# Fitting a minibinder to a mixed polar and nonpolar site on ACR

This site on ACR, a protein from Hyphomicrobiales, posed a problem of mixed chemistry. Nonpolar tryptophan, methionine and valine side chains lay among charges of both signs and exposed backbone groups, so a binder had to cover greasy surface while satisfying its polar neighbors.

Target sequence: MKRTFGNWKMLAAAFLLLFGGLAVAQTEITFETSRLTLHTATGDHEIVVELAETEQQRQRGLMYRTELAPDHGMIFDLGQPRTASMWMANTLIPLDMVFIRTDGSVAGYYEQAEPGSKRVIASREPVKYVLELAGGQAQAYGLKPGDTVTGPALKQ

Starting minibinder, 63 residues: PHQLFFISDGYVYIGGLKFSKEQLEKFLKKYGQSEDFFDAVFNDDLSEDDLQKLADLVEEYKQ

In silico complex, binder last:
């Protein structure tokens, strides 16, 4: 009796195809847009944001983007407050990551995340949202922990 | 992927992959990880260093 096809390799390939291989490059993931305002010491700054809400949207994020306008971003809704765990895999541009509490206050941020890095970037406390901006924009807006974020994108 | 790790509807999402509880247990056993590590992952109770280890295992698996 001939052995079955290499069942461990077939299982591993099936896992990869099911979870990763096809979904990365060819999945049509679209993002709705909304708005928010950063309230900093330098004033009020309106940002157009794409919404990352579904599991697929949050796993895709800004991967493969070659540009992001200074007044544009992506906001991740994590659902329940939690330690946000982010990385820069398949990301071609530098990003700032802003960690936002349920009440819209800024808990902290990580500036100039390195394109392509697979190092974990985590919030230091539970947060409900992560706002991603073009690298350097957190500083350009004068953003500080404790500043507030408002707008329809937070769905408060 | 931008959000590296989260749990939704009883599934663990890590590094672009989606694991059921049974799939995650088998995966971690294959890579020699303890039941305590599995429990920490599934209950979203990882330190940053342990989360980095999990991410590295997932990246090794993809190769």
């Amino acid at each position: 009796m001939k052995r079955t096809f290499g069942n461990w390799k077939m299982l591993a390939a099936a896992f990869l195809l099911l979870f990763g291989g096809l979904a990365v490059a060819q999945t049509e993931i679209t993002f709705e847009t909304s708005r928010l305002t950063l309230h900093t010491a330098t004033g009020d700054h309106e940002i157009v944001v794409e919404l990352a809400e579904t599991e697929q949207q949050r796993q895709r994020g800004l991967m493969y983007r070659t540009e992001l306008a200074p007044d544009h971003g992506m906001i991740f809704d994590l659902g329940q407050p939690r330690t946000a765990s982010m990385w820069m895999a398949n990301t071609l541009i530098p990003l700032d990551m802003v960690f936002i509490r349920t009440d819209g206050s800024v808990a902290g941020y990580y500036e100039q995340a390195e394109p392509g890095s697979k190092r974990v970037i985590a919030s230091r406390e539970p947060v409900k949202y992560v706002l991603e901006l073009a690298g350097g924009q957190a500083q350009a807006y004068g953003l500080k922990p404790g500043d507030t974020v408002t707008g329809p994108a937070l769905k408060q | 992927p931008h959000q590296l790790f989260f749990i939704s509807d009883g599934y663990v999402y890590i590094g672009g992959l989606k694991f059921s509880k049974e799939q995650l247990e088998k995966f971690l056993k294959k890579y020699g990880q303890s039941e305590d590590f599995f429990d920490a992952v599934f209950n979203d109770d990882l330190s940053e260093d342990d989360l980095q280890k999990l991410a590295d295992l997932v990246e090794e698996y993809k190769q």

All structures and binding effects described here were predicted by computation, not measured in experiments. Each variant was made from the best design so far and compared with it, and only improvements were carried forward.

## L4A

The binder's loop residue Leu4, which lay against target Met86, Trp87 and Val120 and formed a backbone hydrogen bond with Ser85, was shortened to alanine. Computed binding went down. Ala4 kept the other contacts but no longer reached Val120, and binder Asp44 lost its salt bridge to target Arg82. Leucine's reach probably mattered.

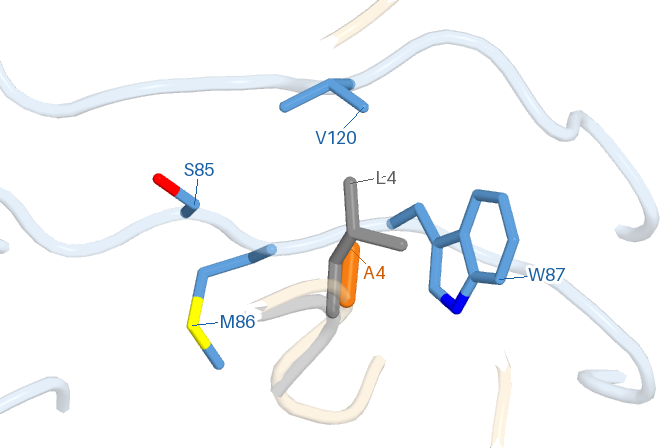
L4A beside target Ser85, Met86, Trp87 and Val120, with the old side chain gray, the new one orange and target residues blue. Only one of the repeated predictions is pictured each time, with dashes for its possible hydrogen bonds; the text counts only contacts that most of the models share.

## G15A

Alanine replaced the binder's Gly15, a loop residue that grazed target Trp87. The substitution was predicted to be harmless. The new methyl group rested on Trp87, apparently adding too little to matter.

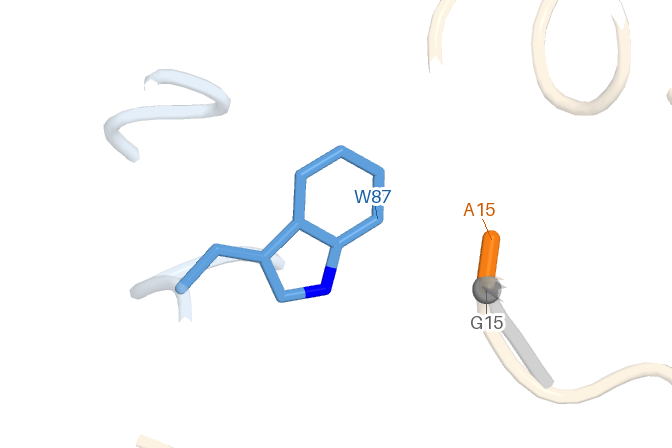
G15A beside target Trp87.

## K62M

Lys62, in the binder's third helix, had no lasting target contact and was changed to methionine. Computed binding fell sharply. Met62 made no lasting contact either, but the Asp44 salt bridge disappeared and binder Glu59 stopped packing against target Trp87. Direct contacts did not explain so large an effect.

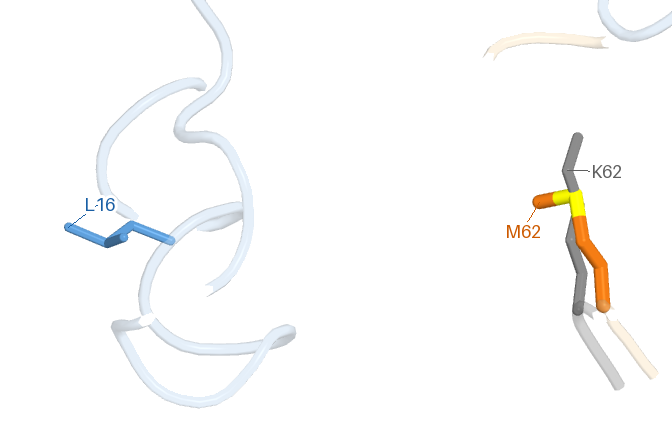
K62M with target Leu16.

## Q3N

The binder's loop residue Gln3 hydrogen-bonded to target Arg58 and leaned on both Arg58 and Met86. Asparagine, one methylene shorter, was predicted to impair binding. It kept the backbone pairing and found a bond to target Ser85, but lost the side-chain bond to Arg58 and the Met86 contact, probably for lack of length.

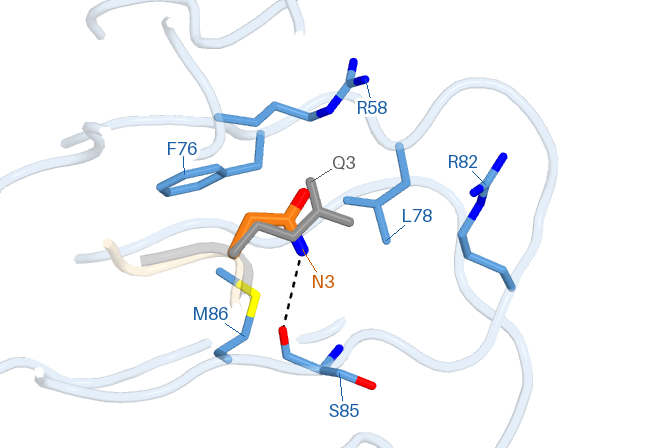
Q3N among target residues including Arg58, Ser85 and Met86.

## E48W

Tryptophan replaced Glu48, which touched target Ala122 from the binder's third helix. This variant was far inferior by the score. Trp48 covered target Ile121 and Ala122, while the Asp44 salt bridge was lost. The bulky ring may have disturbed how the binder sat.

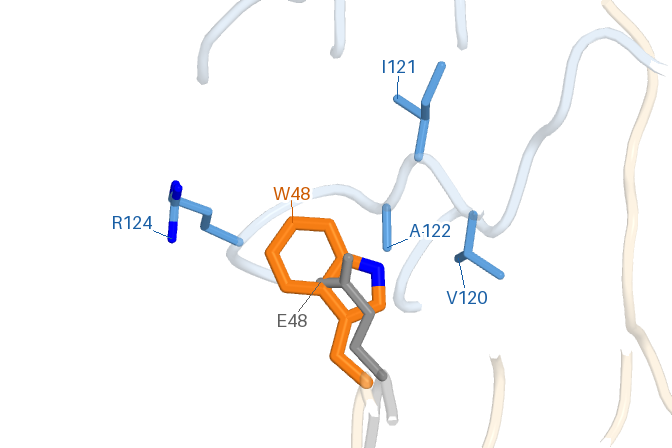
E48W near target Val120, Ile121, Ala122 and Arg124.

## P1G

The binder's N-terminal Pro1 lay against target Gln59, Met63 and Trp87, with a backbone hydrogen bond to Trp87. Substituting glycine was predicted to improve binding, and this became the best design so far. Gly1 instead hydrogen-bonded through its backbone to target Leu62, Thr91 and Glu132. Removing the rigid ring probably freed the terminus to settle among these polar partners.

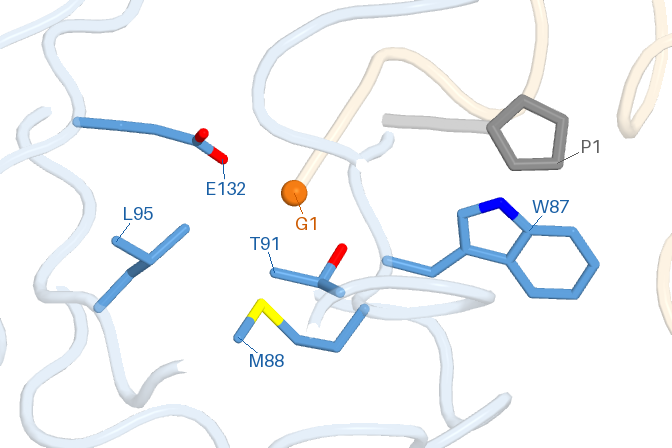
P1G near target Trp87, Thr91 and Glu132, with the old binder laid onto the new pose.

## F5Y

Phe5, in the binder's first strand, made a backbone hydrogen bond to target Ser85. With tyrosine there, computed binding stayed about level. The backbone bonded to target Arg82 instead, and the added hydroxyl found no steady target partner.

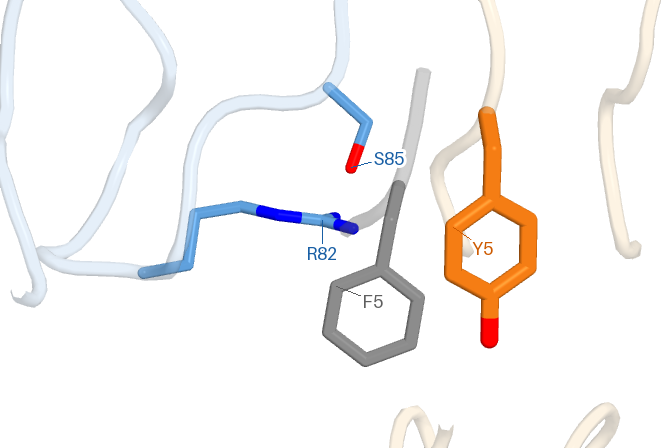
F5Y with target Arg82 and Ser85.

## L51A

The binder's Leu51, resting on target Ser85 and Val120 from the third helix, was trimmed to alanine. The change was predicted to be harmful. Ala51 hardly reached either residue, and binder Phe5 and Phe6 also lost contacts. Leucine likely filled space that a methyl group could not.

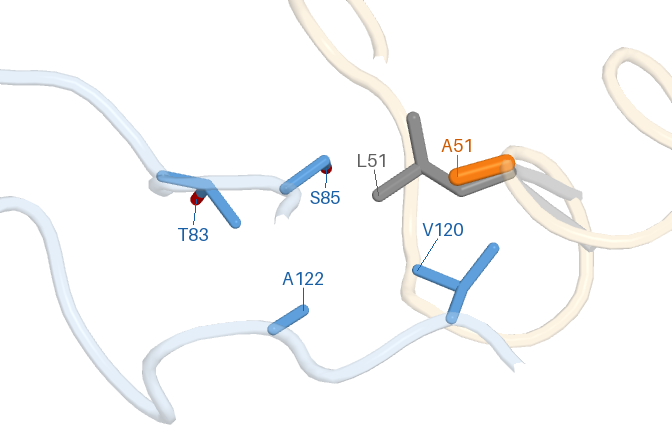
L51A facing target Thr83, Ser85, Val120 and Ala122.

## E48D

Binder Glu48, still against target Ala122, was shortened to aspartate. The variant was comparable by the score. Asp48 only brushed target Ala122 and Arg124, suggesting that glutamate's contact had contributed little.

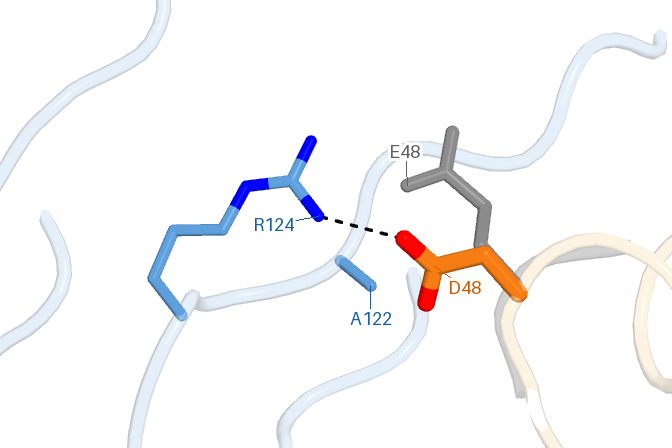
E48D near target Ala122 and Arg124, with the old binder superimposed on the new pose.

## G1F

Phenylalanine replaced binder Gly1, whose backbone bonded to target Leu62, Thr91 and Glu132. Computed binding dropped. Phe1 packed widely, including against target Met86, Trp87, Met88 and Leu95, but the Thr91 bond vanished and the binder's first strand lost contacts. Accommodating the ring may have cost more than its burial returned.

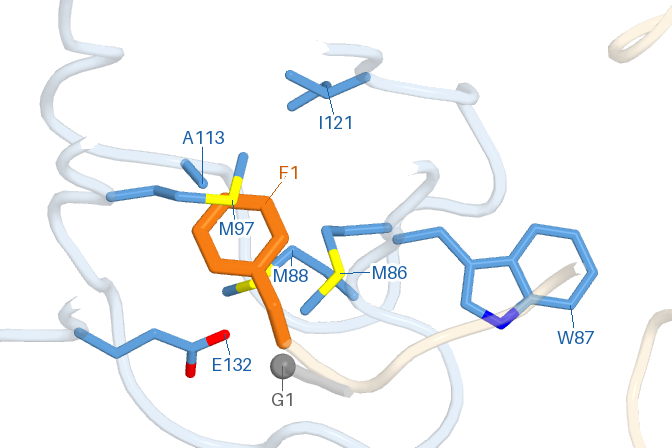
G1F among target residues including Met86, Trp87, Met88 and Glu132.

## E48R

Arginine reversed the charge of binder Glu48, the neighbor of target Ala122. The predicted effect was neutral. Arg48 lay on target Val120 and bonded to its backbone, but also approached the positive Arg119, so repulsion may have offset the gains.

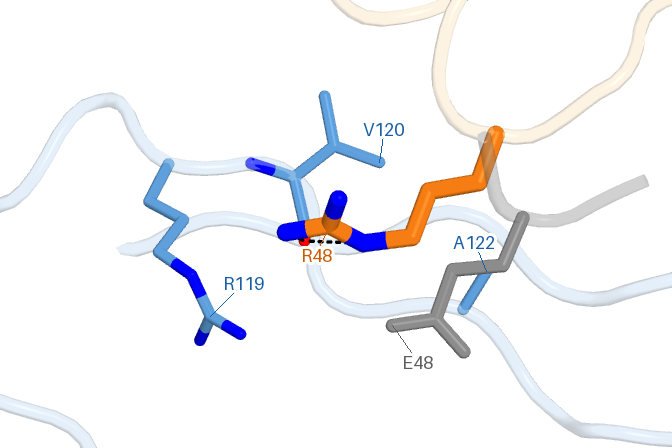
E48R beside target Arg119, Val120 and Ala122.

## F6K

Phe6, in the binder's first strand, lay across target Glu55, Arg58 and Gln59. A lysine here was inferior by the score. Lys6 formed a salt bridge with Glu55 but sat near the like-charged Arg58, and binder Ser8 lost its hydrogen bond to Glu55. The new ion pair apparently could not repay these costs and the lost packing.

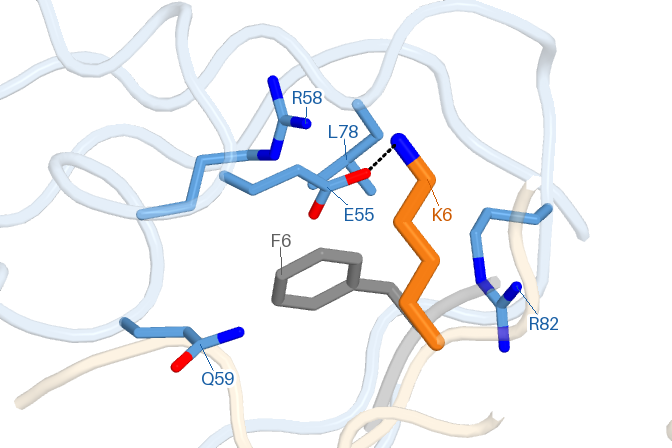
F6K with target residues including Glu55, Arg58 and Gln59.

## Q52I

From the binder's third helix, Gln52 touched target Val120 and hydrogen-bonded to the backbone of Lys118 and Val120. Isoleucine was predicted to impair binding. It still touched Val120, but a hydrocarbon side chain cannot make those bonds, which likely explained the decline.

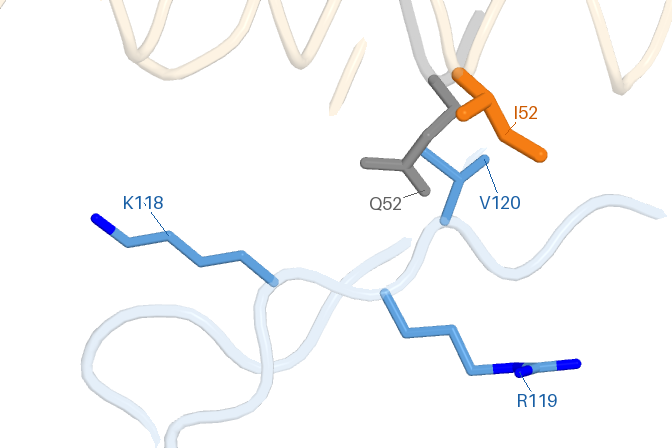
Q52I beside target Lys118, Arg119 and Val120.

## E48Q

Binder Glu48, in contact with target Ala122, became its uncharged counterpart, glutamine. Computed binding hardly moved. Gln48 traded that contact for a hydrogen bond to the backbone of target Val120, again suggesting that the negative charge was dispensable.

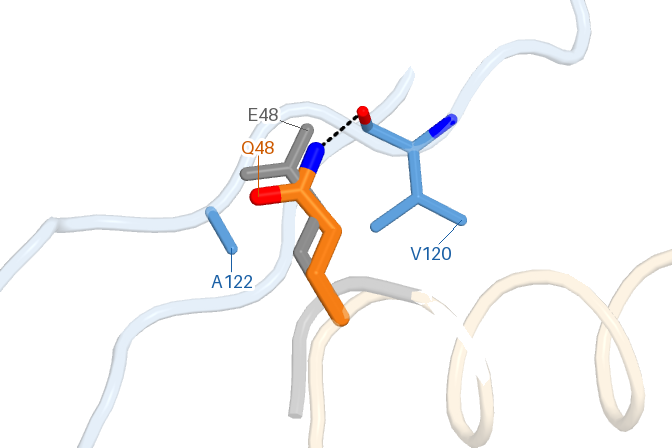
E48Q with target Val120 and Ala122.

## D44T

Threonine replaced the binder's loop residue Asp44, the salt-bridge partner of target Arg82. The substitution was predicted to be harmful. Neutral Thr44 held no steady target contact, making the lost ion pair the likeliest cause.

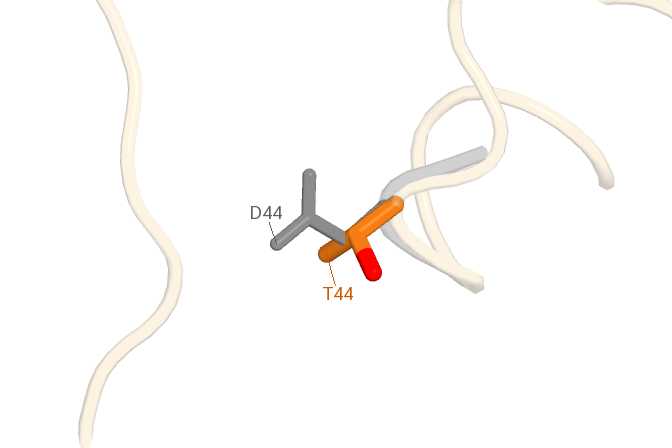
D44T, with the old binder overlaid on the new pose and no target residue close enough to draw.

## E48L

Leucine took the place of binder Glu48 next to target Ala122. Computed binding went up, and P1G/E48L became the best design so far. Leu48 settled on target Val120, although binder Leu51 lost its Val120 contact and binder Gln3 its side-chain bond to target Arg58. A medium-sized aliphatic group probably suited the valine better than polar side chains did, without tryptophan's bulk.

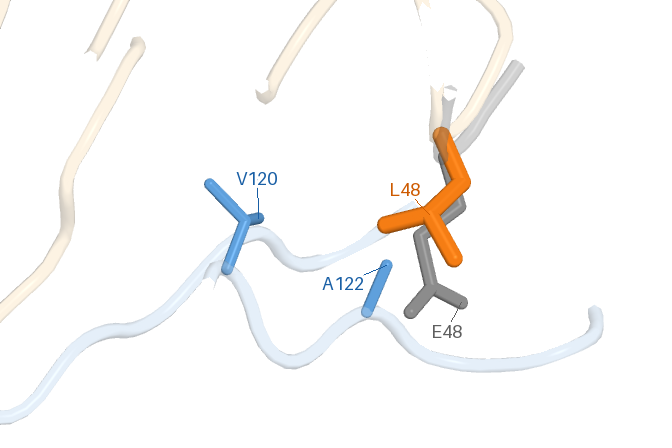
E48L beside target Val120 and Ala122.

## K26A

Lys26, in the binder's first helix, had no persistent target contact. Its replacement by alanine was predicted to be harmless. Ala26 was equally unengaged, as expected away from the interface.

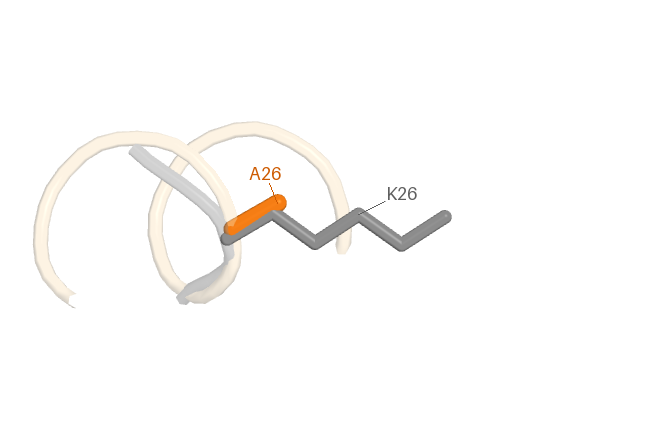
K26A, with no target residue near enough to show.

## F6E

Binder Phe6, spanning target Glu55, Arg58 and Gln59, was changed to glutamate. The variant was about equal by the score. Glu6 touched Glu55 despite their like charges and formed a salt bridge with Arg58, while the Asp44 salt bridge was lost. Unlike lysine, it preserved some packing and binder Ser8's hydrogen bond, which may have helped balance the exchange.

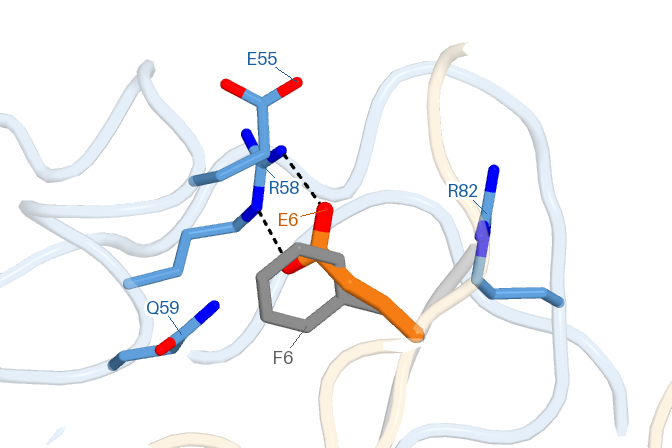
F6E among target Glu55, Arg58, Gln59 and Arg82.

## G16A

Alanine replaced the binder's loop residue Gly16, which skimmed target Gln59. Computed binding was essentially unchanged. Ala16 also only skimmed Gln59, and a new backbone bond from binder Gly15 to that residue brought no evident benefit.

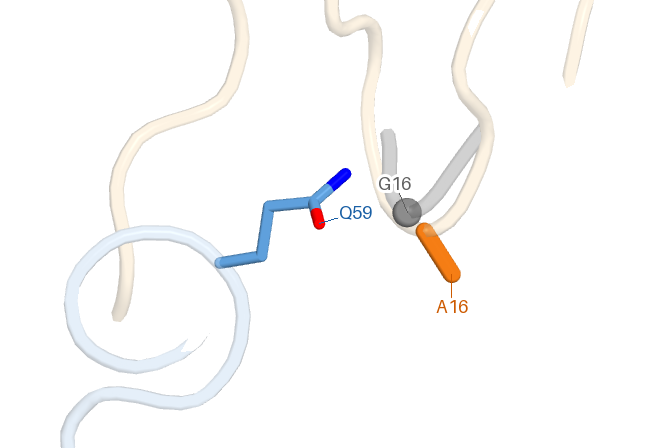
G16A near target Gln59.

## The final design and what the target wants

The best design overall was P1G/E48L, far superior to the start by the score, with a confidently predicted interface.

Final sequence: GHQLFFISDGYVYIGGLKFSKEQLEKFLKKYGQSEDFFDAVFNDDLSLDDLQKLADLVEEYKQ

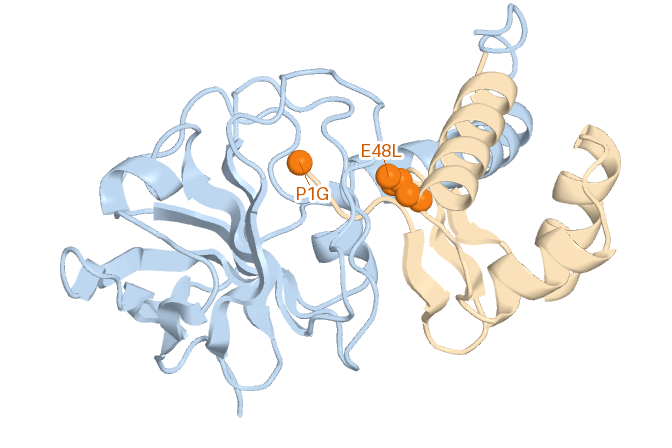
The final complex, with the target pale blue, the binder pale orange and the side chains that differ from the start as orange spheres.

The predictions favored a binder N-terminus that gripped through its backbone, with glycine at position 1 rather than proline or phenylalanine, and the full length of Gln3 and Leu4. Binder His2 and Glu59 both contacted target Trp87, though neither was varied.

Along the binder's third helix, they favored leucines at positions 48 and 51, against target Val120 and Ser85, and a hydrogen-bonding Gln52 facing the target backbone. Binder position 44 did better with aspartate opposite target Arg82 than with threonine, while position 6 accepted phenylalanine or glutamate.

The changes to avoid, by these predictions, were large rings at binder positions 1 and 48, shorter side chains at 3, 4 and 51, lysine at 6 and isoleucine at 52. Methionine at 62 was also strongly disfavored, a reminder that a residue without steady target contacts could still affect computed binding.